# Interface edits in a nanobody designed against a putative pterin-4-alpha-carbinolamine dehydratase

The target was a putative bacterial pterin-4-alpha-carbinolamine dehydratase. Its site was a largely helical surface of mixed charged and aliphatic side chains, running into the C-terminal tail. All structures and binding outcomes here were computed, not measured.

Target sequence: MRLSEAEVRERLKGLPGWTYTGGRIEKRYPFRAFTDGLAFVNRVAAIAEALDHHPDVLLQYGSVTLMCTTHSEKGVTEKDFELAARCELALAEE

Starting nanobody (VHH) sequence: QVQLQESGGGLVQAGGSLRLSCTTSGFTSRRYVISWFRQAPGEEREFVGAIFGAVDYTYYADSVKGRFTISRDNAKNTFYLQMNSLKTEDTAVYYCAADIGLRESMDTPDSYDYWGQGTQVTVSS

Backbone model:
Amino acid sequence: MRLSEAEVRERLKGLPGWTYTGGRIEKRYPFRAFTDGLAFVNRVAAIAEALDHHPDVLLQYGSVTLMCTTHSEKGVTEKDFELAARCELALAEE
Amino acid sequence: QVQLQESGGGLVQAGGSLRLSCTTSGFTSRRYVISWFRQAPGEEREFVGAIFGAVDYTYYADSVKGRFTISRDNAKNTFYLQMNSLKTEDTAVYYCAADIGLRESMDTPDSYDYWGQGTQVTVSS
Repeated sequence: MRLSEAEVRERLKGLPGWTYTGGRIEKRYPFRAFTDGLAFVNRVAAIAEALDHHPDVLLQYGSVTLMCTTHSEKGVTEKDFELAARCELALAEE
Repeated sequence: QVQLQESGGGLVQAGGSLRLSCTTSGFTSRRYVISWFRQAPGEEREFVGAIFGAVDYTYYADSVKGRFTISRDNAKNTFYLQMNSLKTEDTAVYYCAADIGLRESMDTPDSYDYWGQGTQVTVSS
């Protein structure tokens, strides 16, 4: 279940802007308005509840940072990648 | 209204290859996941793999990893399942499905709002 570093880096090729550090994958999303960042956090929360898998979230004045890991596996799993990919879908323009 | 139509099923010998198609219509946004599931007689539907609509992320069940590949042709509104190194245990009805509600995990059939009718793949020894 826990992915090797090579497996993580291969999967990151499908998720531009996501990086692997400290046993987790993470991405910083810039937002011009604080309320836009907060709206994104609420979308992330809904995704996390649906997957029963939750990121650490840092909401700052100009950004939101998502940090995904699987604590029970002490590393990154495919659940972290599904969560990250769904968060990217939440920002897709339509 | 979202519609999905599978095609490309048939009879193939073990070790062979087959490509399934899932032609889609009716999407109003790019916020969706397309997945392939399969069902053998008397079994539950089994997740095969998924592709995300607005990103280049794919994911595969362990049983098919390295043998199956999902791709898409946006000009034809079609998703493909390329199946290589087929085994007799790959025999099943294959369904494509679309999750636009994003309510559950991509490998859970209940997450998917729309289903194709299925296409039979039979792998003979």

Numbering is sequential along each chain and follows no antibody scheme. Edits always refer to the binder. Each variant was made from, and compared with, the current lead, initially the starting nanobody.

(1) In D56→S/E104→G/S111→A, the original D56 grazed target G14, the E104 backbone hydrogen-bonded to target R86, and S111 had no stable contact. With these edits in place, predicted binding rose, and all three were carried forward. G104 only brushed the target, while binder Y59 gained packing against target R11. Binder L102 reached target I47 but lost its backbone bond to R86. Removing a carboxylate near target E82 may have helped, although no edit was tested alone.

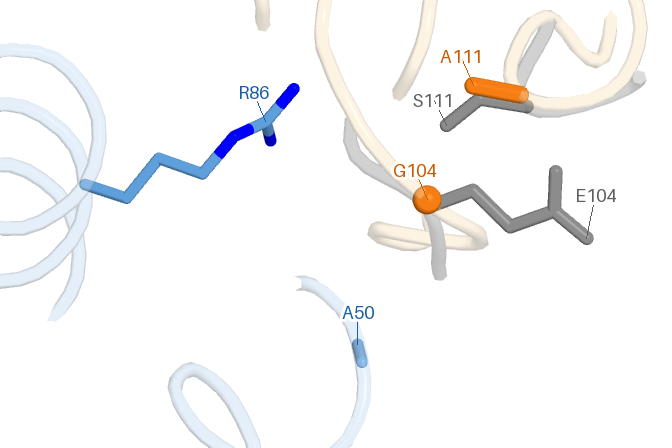
E104→G and S111→A with target A50 and R86; old side chains are gray, new ones orange and target residues blue. In every panel, a dashed line is a polar contact in that particular model; some don't hold up in repeat predictions, and the text doesn't count them.

(2) S56→D/M106→I/D110→E altered S56, beside target G14; M106, which lay against target E78 and E82 and bonded to E82 through its backbone; and the non-contacting D110. The variant was predicted to bind far more loosely than the current lead. I106 kept target E82 but lost E78, and binder Y59 and L102 also lost packing. A shorter, branched side chain may have lacked methionine's reach.

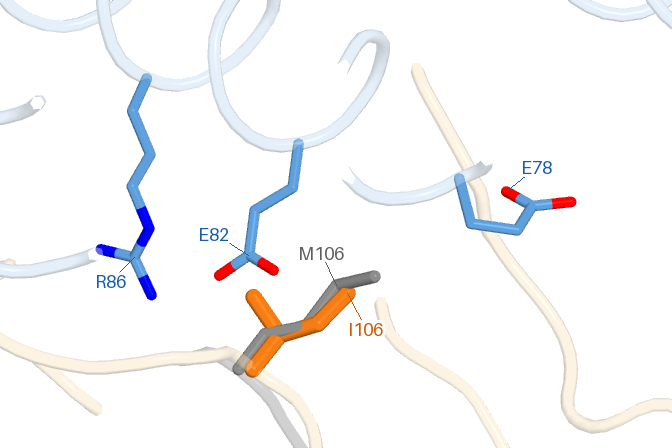
M106→I with target E78, E82 and R86.

(3) D99→Y/G104→S replaced the aspartate salt-bridged to target R86 and the glycine skirting target A50, L51, E82 and R86. Modelling suggested poorer binding. Y99 and S104 made only marginal contact, and binder L102 traded target I47 for L89. Loss of the charge pair plausibly outweighed gains such as a backbone bond between binder S56 and target G14.

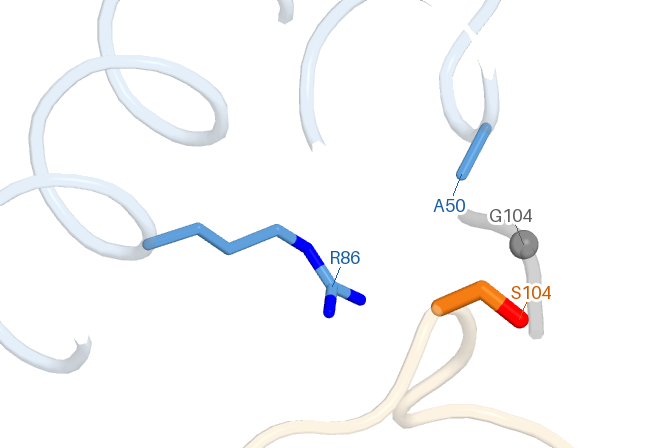
G104→S with target A50 and R86.

(4) Before F52→Y/G53→L/D99→R, F52 rested on target A85, R86 and L89, G53 grazed L89, and D99 paired with R86. As a result of the edits, much predicted affinity was lost. No reliable binding pose emerged, so contacts could not explain the result. Repulsion between R99 and target R86, or crowding by the added bulk, was possible.

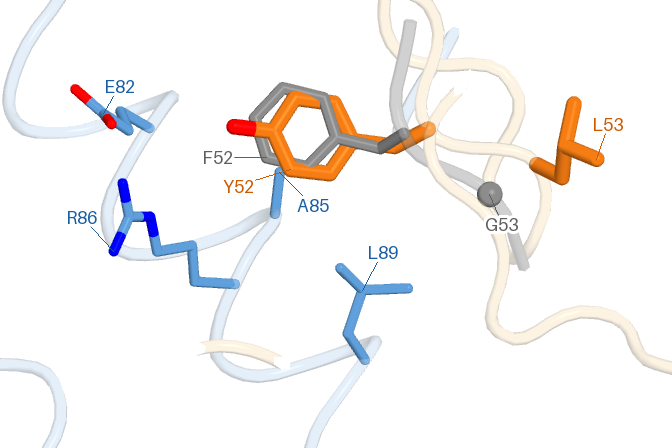
F52→Y and G53→L with target E82, A85, R86 and L89.

(5) R30→Y/R31→N/Y32→V changed CDR1. R30 and Y32 lightly touched target L89. R31, though near the like-charged target R43, bonded to the target backbone at A90 and A92 and formed a salt bridge with E94. In summary, the prediction was a setback. N31 merely rested against target A92, and binder S29 and L102 lost packing. Asparagine probably lacked the length and charge to hold the acidic tail.

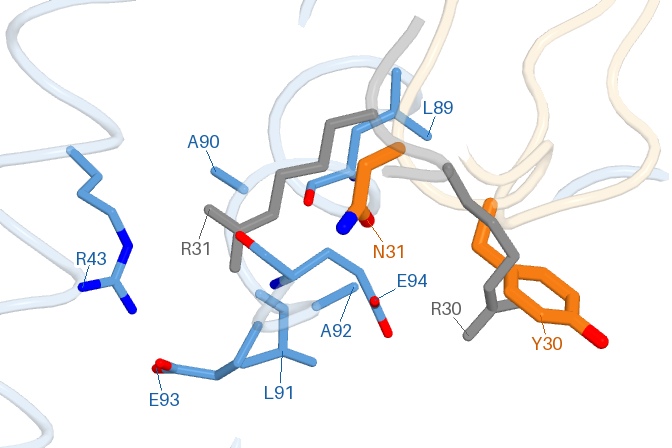
R31→N and R30→Y with target R43 and L89 through E94.

(6) Y59→W/M106→H replaced a tyrosine lying against target R11 and E78 and the methionine spanning target E78 and E82. With both in place, predicted binding fell sharply. The nanobody could not be placed with confidence, leaving the cause open; the bulkier or stiffer side chains may have fitted poorly around target E78.

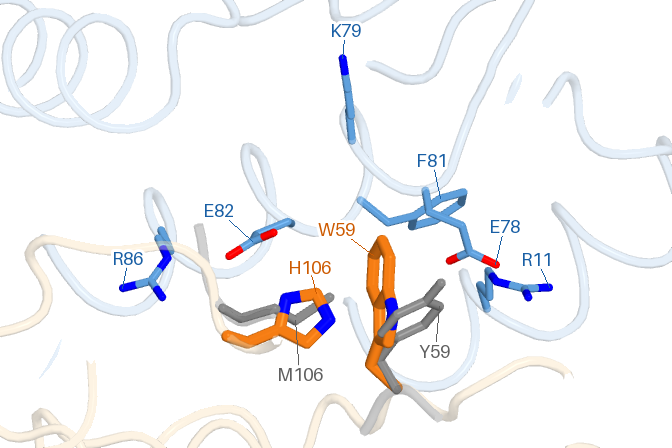
M106→H and Y59→W with target R11, E78, F81 and E82.

(7) Y57→N/D99→T/S105→F removed Y57, which covered target R11, L15, F81 and A85 and hydrogen-bonded to E78, along with D99 and S105, the polar partners of target R86 and E82. Binding was expected to be far looser than for the current lead. No dependable complex was obtained. Giving up an aromatic surface and several polar interactions together was a plausible cause.

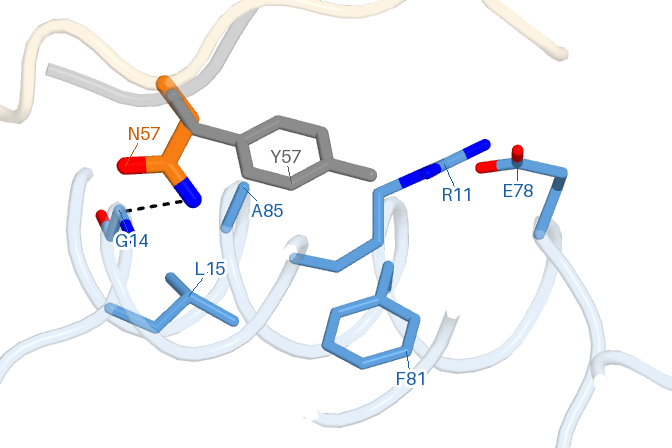
Y57→N with target R11, L15, E78, F81 and A85.

(8) Y57→Q/M106→N put amides in place of that same tyrosine and the methionine on target E78 and E82. The calculation pointed to poorer binding. Q57 hydrogen-bonded to target R11 and kept L15 and A85, but lost F81 and E78. N106 gained a bond to target R86 and also lost E78. The new hydrogen bonds apparently did not repay the lost contacts.

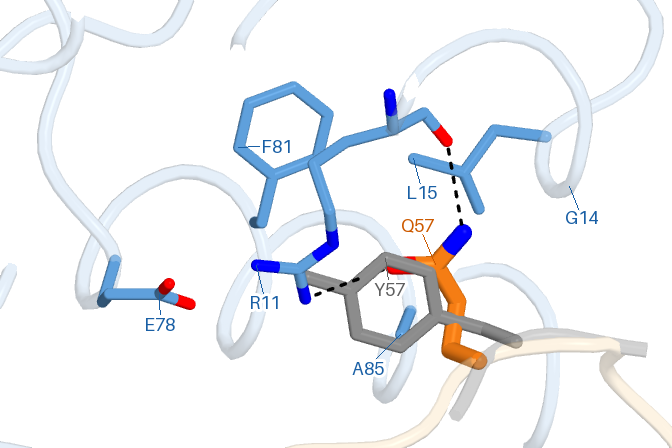
Y57→Q with target R11, L15, E78, F81 and A85.

(9) In A54→L/S105→T/T108→S, A54 had skimmed target L89 and A92, S105 had hydrogen-bonded to target E82, and T108 had no lasting contact. Predicted affinity was lost as a result. L54 packed against target L89, but T105 did not keep the E82 bond, and binder R31 lost its backbone partners, target A90 and A92. These losses probably outweighed the extra hydrophobic contact.

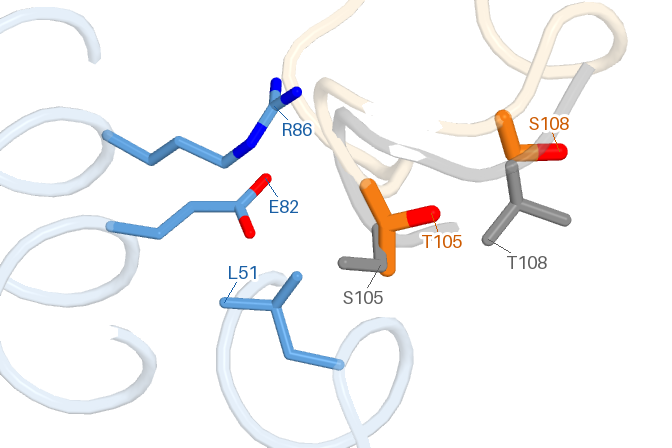
S105→T and T108→S with target L51, E82 and R86.

(10) V33→Q/G104→M enlarged two residues in glancing contact, V33 with target R86 and L89, and G104 with target A50, L51, E82 and R86. The predicted result was a large setback. The binding geometry was unresolved, but there may have been little room for longer side chains beside target R86.

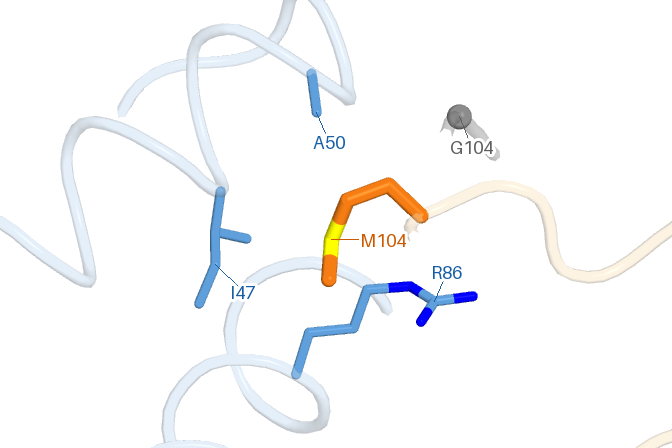
G104→M with target I47, A50 and R86.

(11) R31→L/G104→K/M106→H replaced the arginine holding the target's tail, the glycine beside target R86, and the methionine on target E78 and E82. With these in place, modelled binding dropped steeply, and no trustworthy pose remained to show why. Leucine could not supply arginine's side-chain hydrogen bonds, and lysine may have been crowded or repelled by target R86.

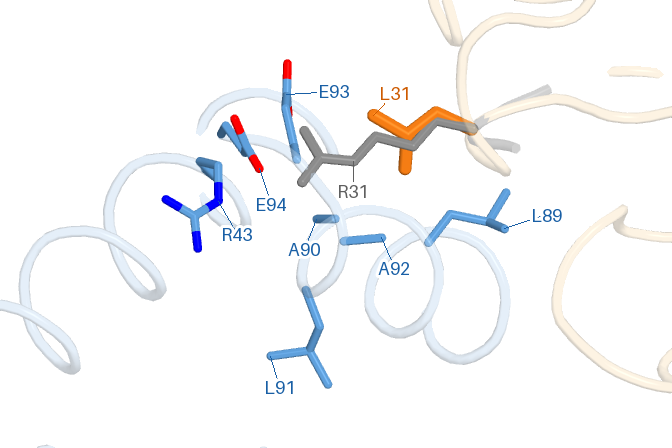
R31→L with target R43 and L89 through E94.

(12) R30→Y/F52→Y changed R30, at the edge of target L89 and E93, and F52, seated on target A85, R86 and L89. The pair was predicted to bind far more weakly than the current lead. Y30 stayed peripheral, Y52 lost packing with target R86, and binder R31 lost its bonds to target A90 and A92. The hydroxyl at 52 may have suited this nonpolar seat poorly, though a role for Y30 was not excluded.

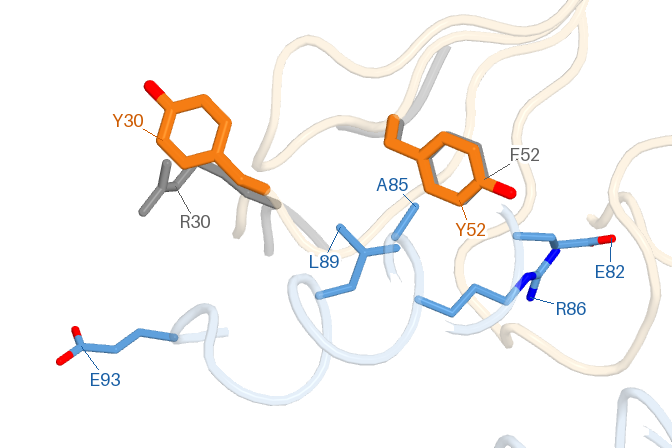
F52→Y and R30→Y with target E82, A85, R86, L89 and E93.

(13) R31→D/V33→E introduced acids at R31, partner of target A90, A92 and E94, and at V33, close to target R86 and L89. Modelling suggested much poorer binding and gave no reliable arrangement. Repulsion between D31 and target E93 and E94 was a reasonable but unconfirmed explanation.

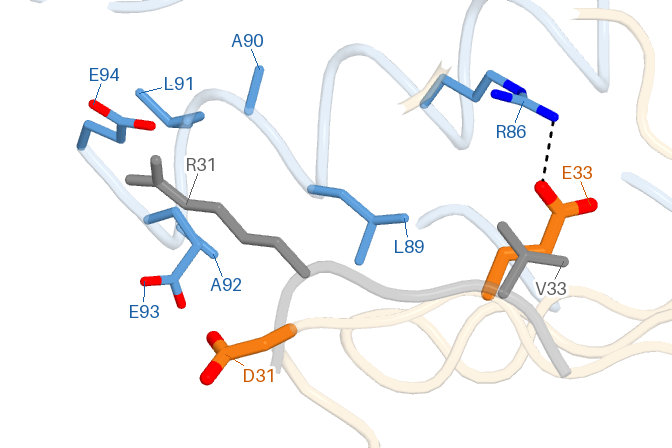
R31→D and V33→E with target R86 and L89 through E94.

(14) L102→W/T108→S altered L102, which lay on target I47, A50 and R86, and the non-contacting T108. As a result, predicted affinity was gained, and the variant became the current lead. W102 kept target I47 and R86, gave up A50, and added L89 and A90. Binder R31 also packed against those last two, and binder R30 bonded to the backbone of target E93. The broad indole probably bridged the two helices better, although its effect was not separated from that of T108→S.

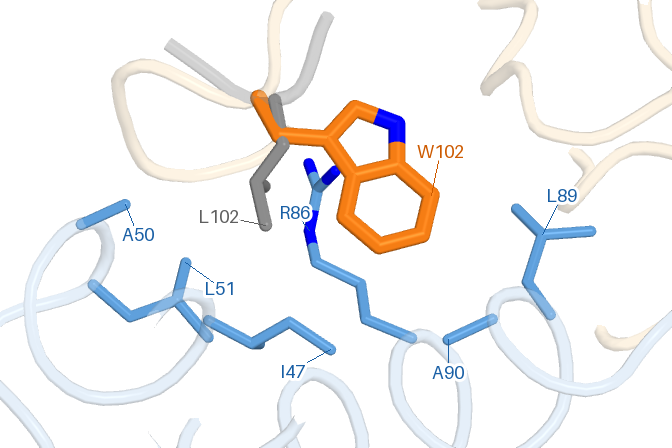
L102→W with target I47, A50, L51, R86, L89 and A90.

(15) Y32→M/Y57→Q/R103→M changed Y32 and R103, which brushed target L89 and A50 respectively, and Y57, which covered target R11, G14, L15, F81 and A85 and bonded to E78. Overall, a large setback was predicted. The pose was too uncertain to interpret, but the result agreed with earlier variants lacking the ring at 57.

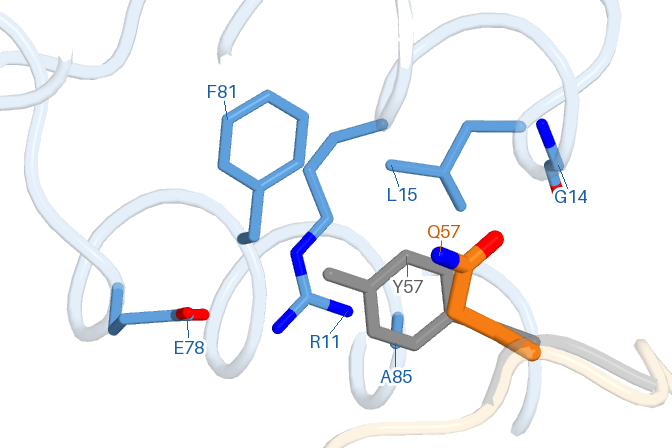
Y57→Q with target R11, G14, L15, E78, F81 and A85.

(16) Y32→W/M106→Y replaced the tyrosine grazing target L89 and the methionine against target E78 and E82. With both in place, predicted binding fell greatly. W32 remained marginal, while Y106 kept target E82 and exchanged packing on E78 for a hydrogen bond. Binder R30 lost its bond to target E93, and binder V55 its packing with target L89. These modest changes did not fully explain so large a drop.

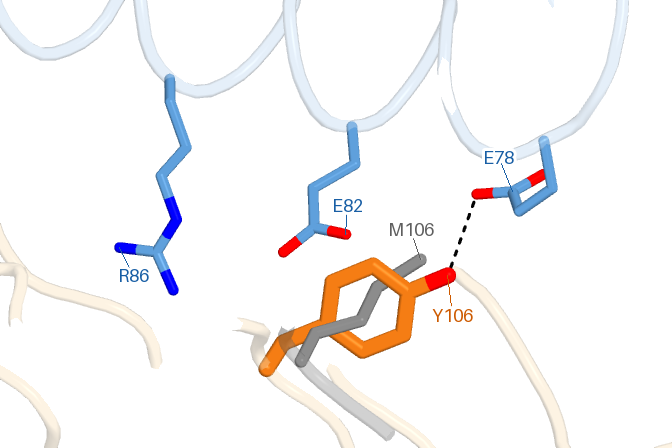
M106→Y with target E78, E82 and R86.

The best design was variant 14, carrying D56→S/L102→W/E104→G/T108→S/S111→A. It was predicted to bind far better than the starting nanobody, with a confidently modelled interface.

Final sequence: QVQLQESGGGLVQAGGSLRLSCTTSGFTSRRYVISWFRQAPGEEREFVGAIFGAVSYTYYADSVKGRFTISRDNAKNTFYLQMNSLKTEDTAVYYCAADIGWRGSMDSPDAYDYWGQGTQVTVSS

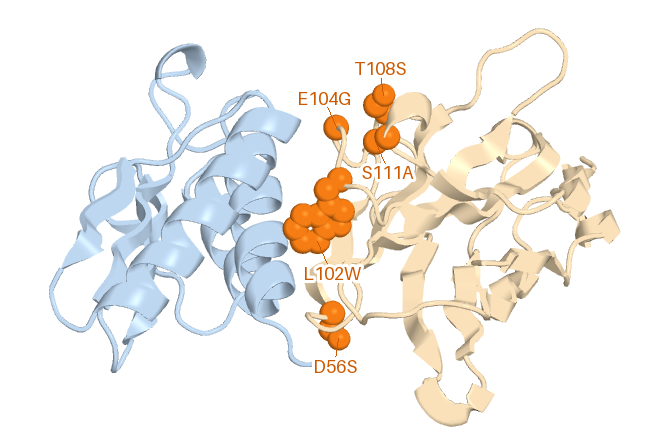
The final complex, with the target pale blue, the binder pale orange and side chains differing from the start as orange spheres.

The predictions favored a binder with aromatic side chains on the target's helices: phenylalanine at 52 over target A85, R86 and L89; tyrosine at 57 across target R11, L15 and F81, bonded to E78; and tryptophan at 102 between target I47 and L89. Around these, they favored arginine at 31 for the target's acidic tail and exposed backbone, aspartate at 99 opposite target R86, and tyrosine at 59 with flexible methionine at 106 around target E78. Glycine was the preferred residue at 104.

They disfavored variants that removed the charge pairs at binder positions 31 or 99, put an amide at 57, added a hydroxyl at 52, enlarged 33, 104 or 105, or placed shorter or ring-bearing side chains at 106. New hydrogen bonds did not rescue variants that lost established packing. Because every variant combined edits, these single-position preferences remain inferences.